Interviewer: The target is a winged helix-turn-helix transcriptional regulator from Cytophagales, possibly just one domain of it.

Target sequence: MTHDTKRLTRIMKALANENRLELYLQIRRQEAVAVAVPTGCECFVSDIAAKMKIGAPTISHHIKELESAELITVQKVGKQITAAINEETLRYLQTIFKV

Starting minibinder: NKVVKEFKKLLKEFKKALKKPLKEQKKVFKKILKYMEDNKDKFEEFEYFGYENLDEKKLEEETEDFFKNNDKEDRVTFFEHALKDAEQ

Designer: All structures and outcomes here are computed predictions of the interface, not measurements.

Interviewer: The first candidate is F49→E + Y51→F. In a binder loop, F49 rests against target S60, I63 and I81, and Y51 against A56 and P57. Is this bad news for binding?

Designer: Yes, predicted binding suffers, so the starting design remains the parent. F51 keeps the tyrosine's contacts, but E49 only grazes target Q80. A charge probably suits that greasy patch poorly, though the edits aren't separated.

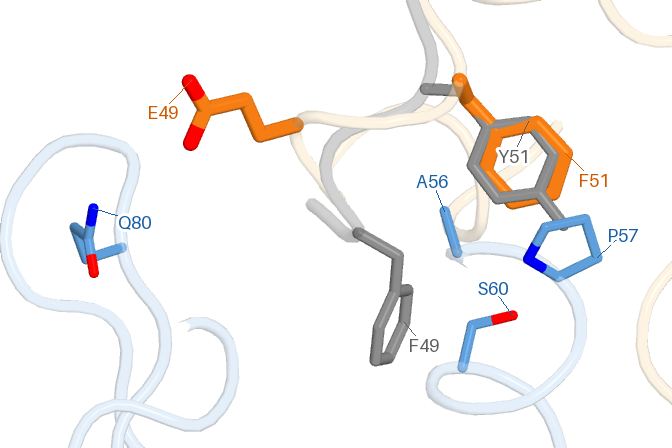
F49→E + Y51→F near target A56, P57, S60 and Q80, with the old binder overlaid on the new pose: old side chains gray, new ones orange, target residues blue. Each close-up shows one of several predicted models, with close polar atoms joined by dashes; a bond that most other predictions lack is treated as absent in the text.

Interviewer: Binder N69, in helix 4, hydrogen-bonds to target N19 and touches T58. Would N69→I lose grip?

Designer: Yes, its modelled grip loosens, and no reliable pose emerges. This parent may depend on that hydrogen bond, which an isoleucine side chain cannot make.

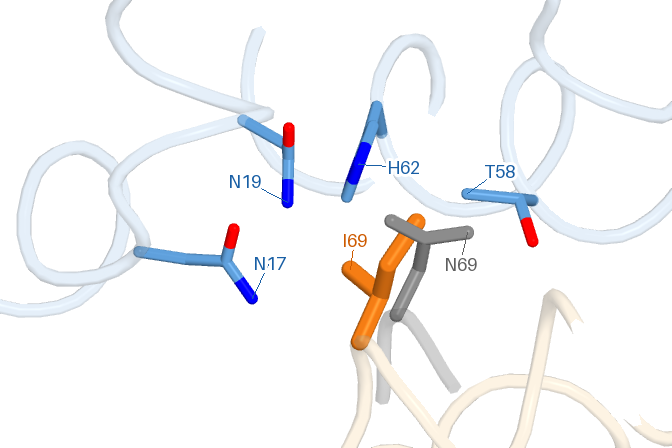
N69→I with target N17, N19, T58 and H62.

Interviewer: Binder Y48, in helix 3, lies against target K76, K79 and I81. Does Y48→N improve or worsen binding?

Designer: It worsens predicted binding. Asparagine only brushes those residues, and seems too small to replace a ring lying along lysine chains and an isoleucine.

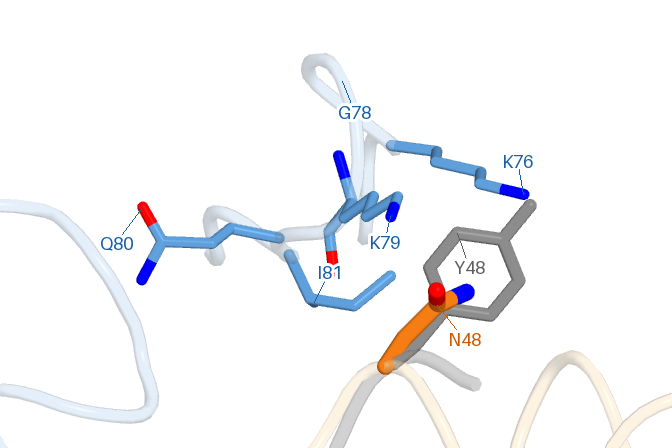
Y48→N with target K76, K79, Q80 and I81.

Interviewer: Back to binder F49, on target S60, I63 and I81. With F49→N, does the binder hold on any differently?

Designer: Yes, it is predicted to lose much of its hold, with no dependable placement. Both polar replacements fit the idea that this patch wants a large hydrophobic group.

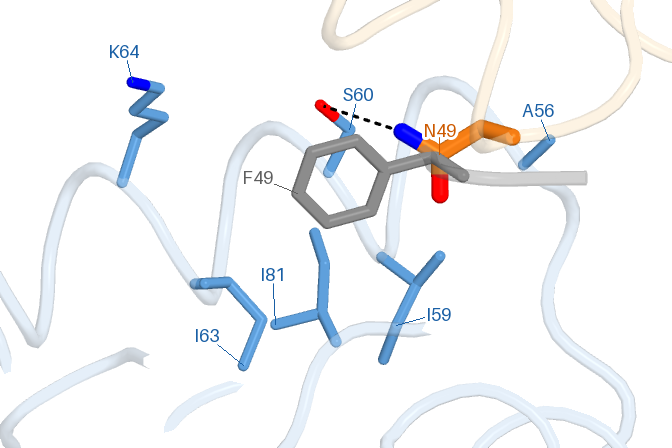
F49→N with target I59, S60, I63 and I81.

Interviewer: Binder E62, in helix 4, hydrogen-bonds to the backbone of target A56 and touches P57. Is E62→I bad news?

Designer: Yes, predicted binding suffers badly, and the pose becomes uncertain. A branched, nonpolar side chain may be a poor neighbor for that exposed backbone.

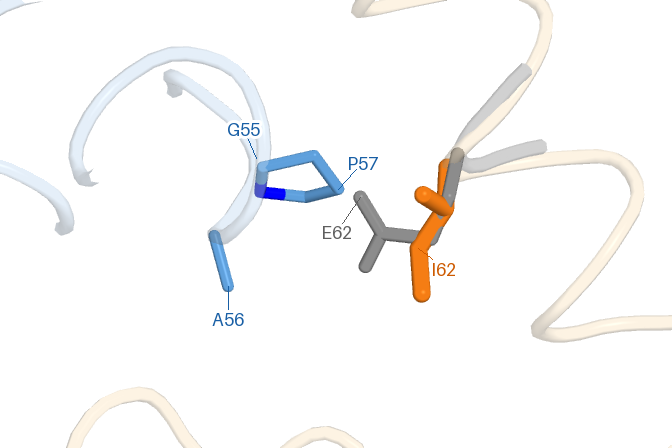
E62→I with target G55, A56 and P57.

Interviewer: Binder L33, in helix 2, just grazes target P57. Binder D74, in helix 5, forms a salt bridge with target R20 and hydrogen-bonds to N17 and H61. Would L33→M + D74→Q lose grip?

Designer: Yes, the computed grip loosens, leaving no trustworthy pose. Losing the charge opposite R20 is a plausible cause, but M33 could contribute.

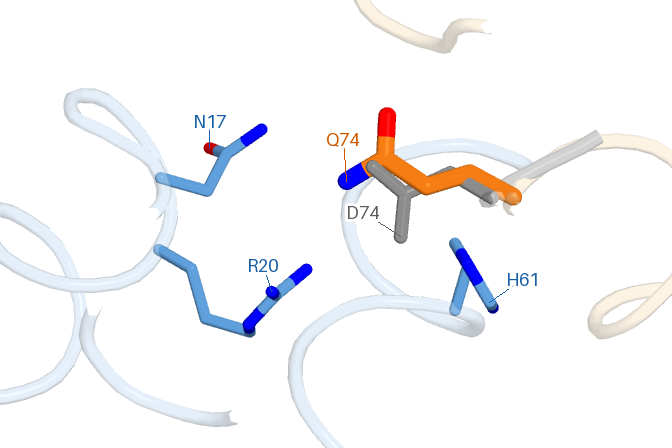
D74→Q with target N17, R20 and H61.

Interviewer: Binder D65, in helix 4, touches target I54 and hydrogen-bonds to T58 and the G55 backbone. D74 pairs with target R20. Does D65→S + D74→P improve or worsen things?

Designer: It greatly worsens predicted binding, with no convincing pose. Both acidic anchors go, and proline may disturb the helix, so I can't divide the blame.

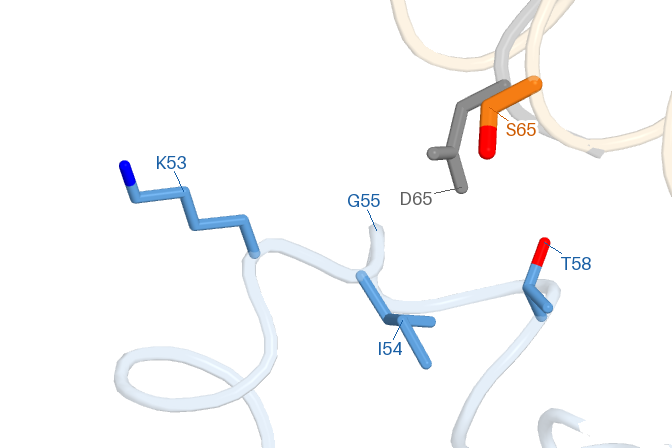
D65→S with target K53, I54, G55 and T58.

Interviewer: What about E62→D, where the binder's glutamate meets target P57 and the A56 backbone? Does the hold change?

Designer: Yes, it is predicted to hold on better, and this becomes the parent. D62 still touches P57 but lacks the hydrogen bond, while binder F66 gains contact with target H61. A shorter acid may let the helix settle, though the contacts don't fully explain the gain.

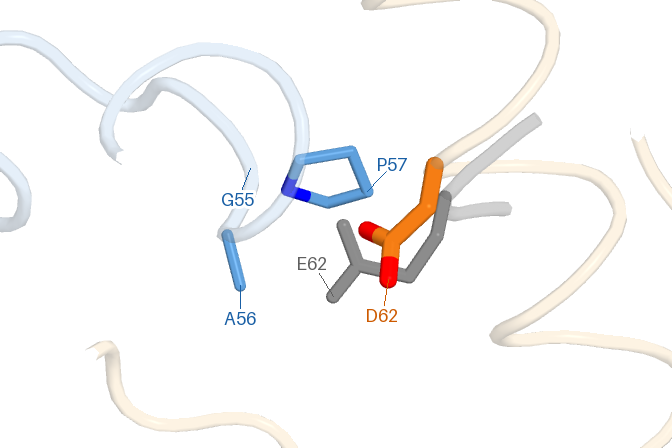
E62→D with target G55, A56 and P57.

Interviewer: Binder E45, in helix 3, forms a salt bridge with target K64, and binder D65 hydrogen-bonds to target G55 and T58. Is E45→I + D65→E bad news?

Designer: No, predicted binding rises sharply, and both edits carry forward. I45 nestles against target A56, P57 and S60, while binder E44 takes over pairing with K64. Binder E65 keeps the hydrogen bonds and leans on target I54 and T58. Added hydrophobic burial may help, but this pair alone can't assign credit.

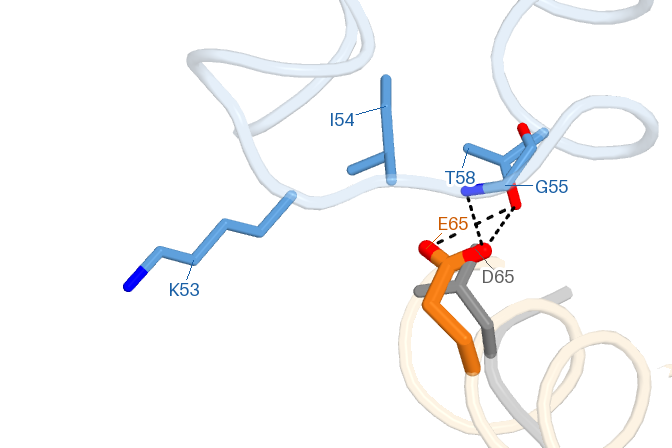
D65→E with target K53, I54, G55 and T58.

Interviewer: Binder E44, in helix 3, forms salt bridges with target K64 and K76, and D85, in helix 5, with K64. Would E44→L + D85→G lose grip?

Designer: Yes, its expected grip loosens. Neither new residue keeps steady contact with the target, which suggests those lysines favor acidic partners.

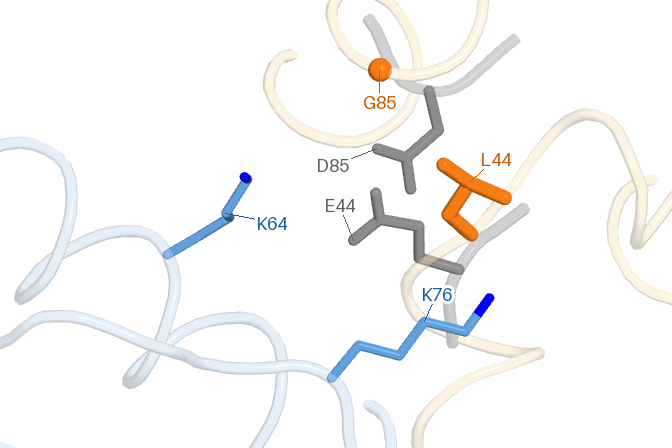
E44→L + D85→G with target K64 and K76.

Interviewer: Binder L33 still skims target P57, and D74 engages R20 and H61. Does L33→F + D74→Y improve or worsen binding?

Designer: It worsens the prediction by a wide margin. F33 settles against target P57, and Y74 hydrogen-bonds to the K13 backbone and stays on H61, but the R20 salt bridge disappears. Every candidate without D74 has slipped, so its charge probably matters, although each carried another edit.

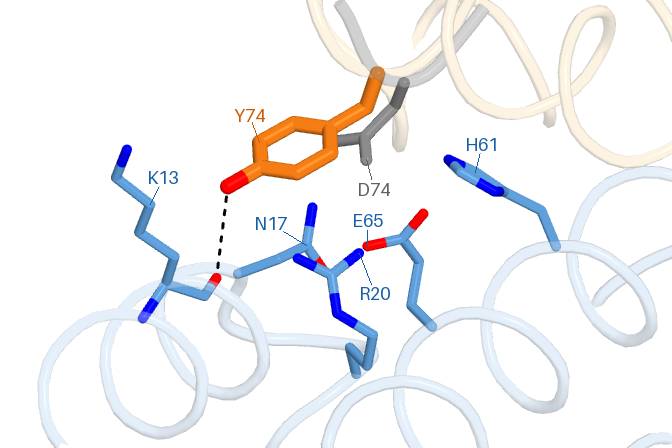
D74→Y with target K13, N17, R20, H61 and E65.

Interviewer: Binder E65 touches target I54 and hydrogen-bonds to G55 and T58. If we swap back with E65→D, is the hold any different?

Designer: Not really; it is predicted to be about the same, so the parent keeps glutamate. Aspartate makes the same hydrogen bonds with less packing. That points to E45→I as the main source of the earlier jump.

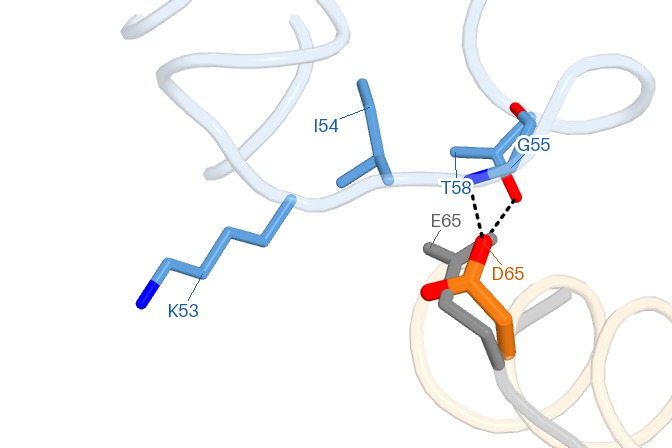
E65→D with target K53, I54, G55 and T58.

Interviewer: Binder I45 covers target A56, P57 and S60. Binder H81, in helix 5, touches target K64 and hydrogen-bonds to target E65. Is I45→Q + H81→Y bad news?

Designer: Yes, predicted binding suffers. Y81 keeps the histidine's contacts and adds target H61, but Q45 retains only S60. Uncovering A56 and P57 is the likelier cause, though it isn't isolated.

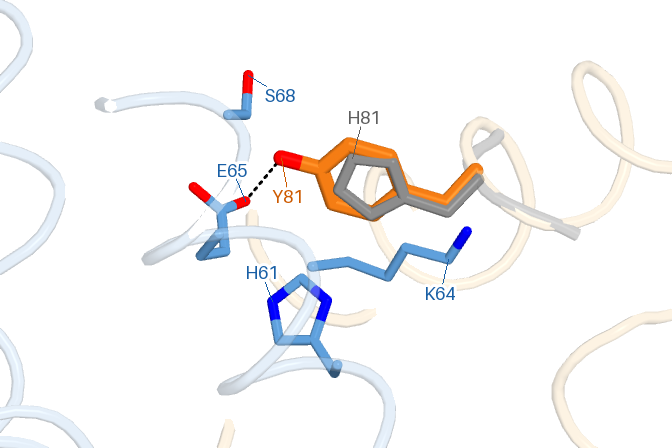
H81→Y with target H61, K64, E65 and S68.

Interviewer: In this parent, binder N69 hydrogen-bonds to target N19 and, through the backbone, to N17. Would N69→I lose grip here?

Designer: No, its modelled grip tightens, making it the new parent. I69 keeps the backbone bond and sits against target N19 and T58, while binder E73 gains a salt bridge with target K13. The same edit hurt the starting design. Perhaps the intervening edits secure the pose enough for packing to replace a hydrogen bond.

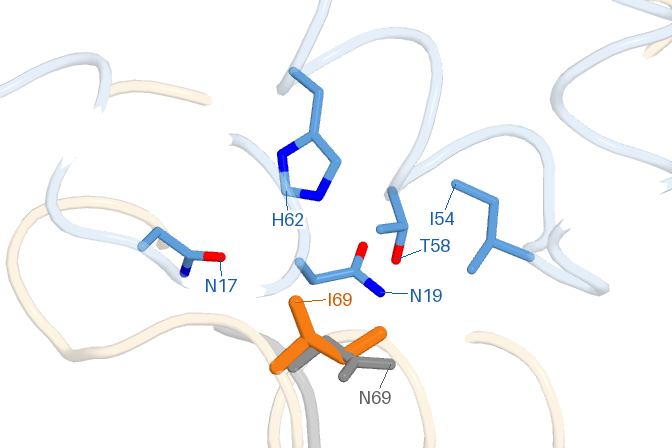
N69→I with target N17, N19, I54, T58 and H62.

Interviewer: Binder E65 still touches target I54 and hydrogen-bonds to G55 and T58. Does E65→W improve or worsen binding?

Designer: It worsens predicted binding. Tryptophan only brushes target K53 and T58, and the hydrogen bonds vanish. This spot seems to want an acceptor, which either acid supplies.

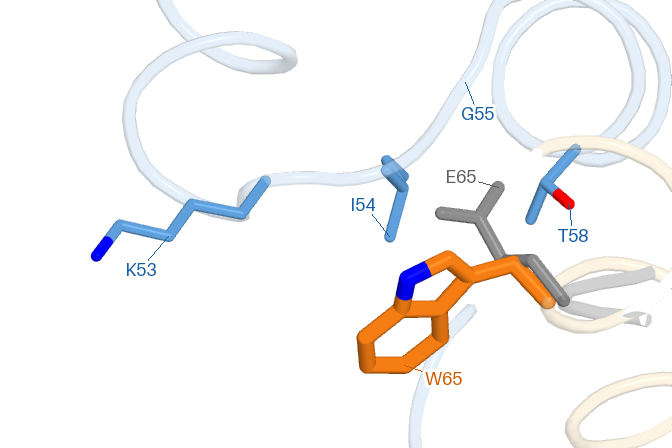
E65→W with target K53, I54, G55 and T58.

Interviewer: Binder F78, in helix 5, rests on target P57 and H61. With F78→H, does the hold change?

Designer: Not really; the computed hold is about the same, so F78 stays. Histidine touches the same residues, suggesting that either flat ring will do.

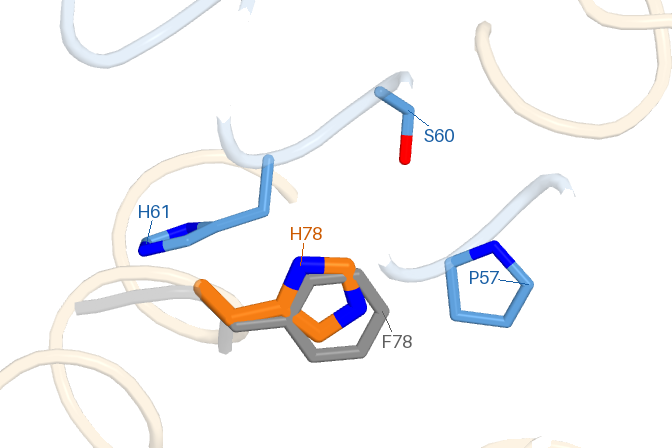
F78→H with target P57, S60 and H61.

Interviewer: Which design comes out best overall?

Designer: The one carrying E45→I + E62→D + D65→E + N69→I. It is predicted to bind far better than the start, with a confidently modelled interface.

Final sequence: NKVVKEFKKLLKEFKKALKKPLKEQKKVFKKILKYMEDNKDKFEIFEYFGYENLDEKKLEEDTEEFFKINDKEDRVTFFEHALKDAEQ

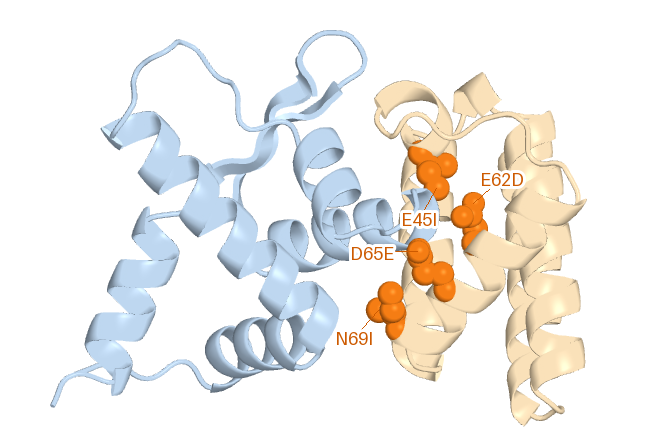
The final complex, with the target pale blue, the binder pale orange and side chains that differ from the start as orange spheres.

Interviewer: So what does this target want from a binder?

Designer: The predictions favor hydrophobic cover along the target helix running from A56 to E65. Binder I45 and Y51 cover A56 and P57, F49 fills the patch by I63 and I81, and rings at binder 66 and 78 meet P57 and H61. Binder Y48 lies along target K76, K79 and I81. Isoleucine at binder 69 is favored only with the other edits in place.

Around that core, they favor acids: a short one at binder 62, either length at 65 for target G55 and T58, D74 for target R20, and E44 and D85 for target K64 and K76. The evidence for those last three positions comes from paired edits.

They disfavor small or charged polar replacements for the rings at binder 48 and 49, isoleucine at 62, tryptophan at 65, and giving up salt bridges without a replacement partner.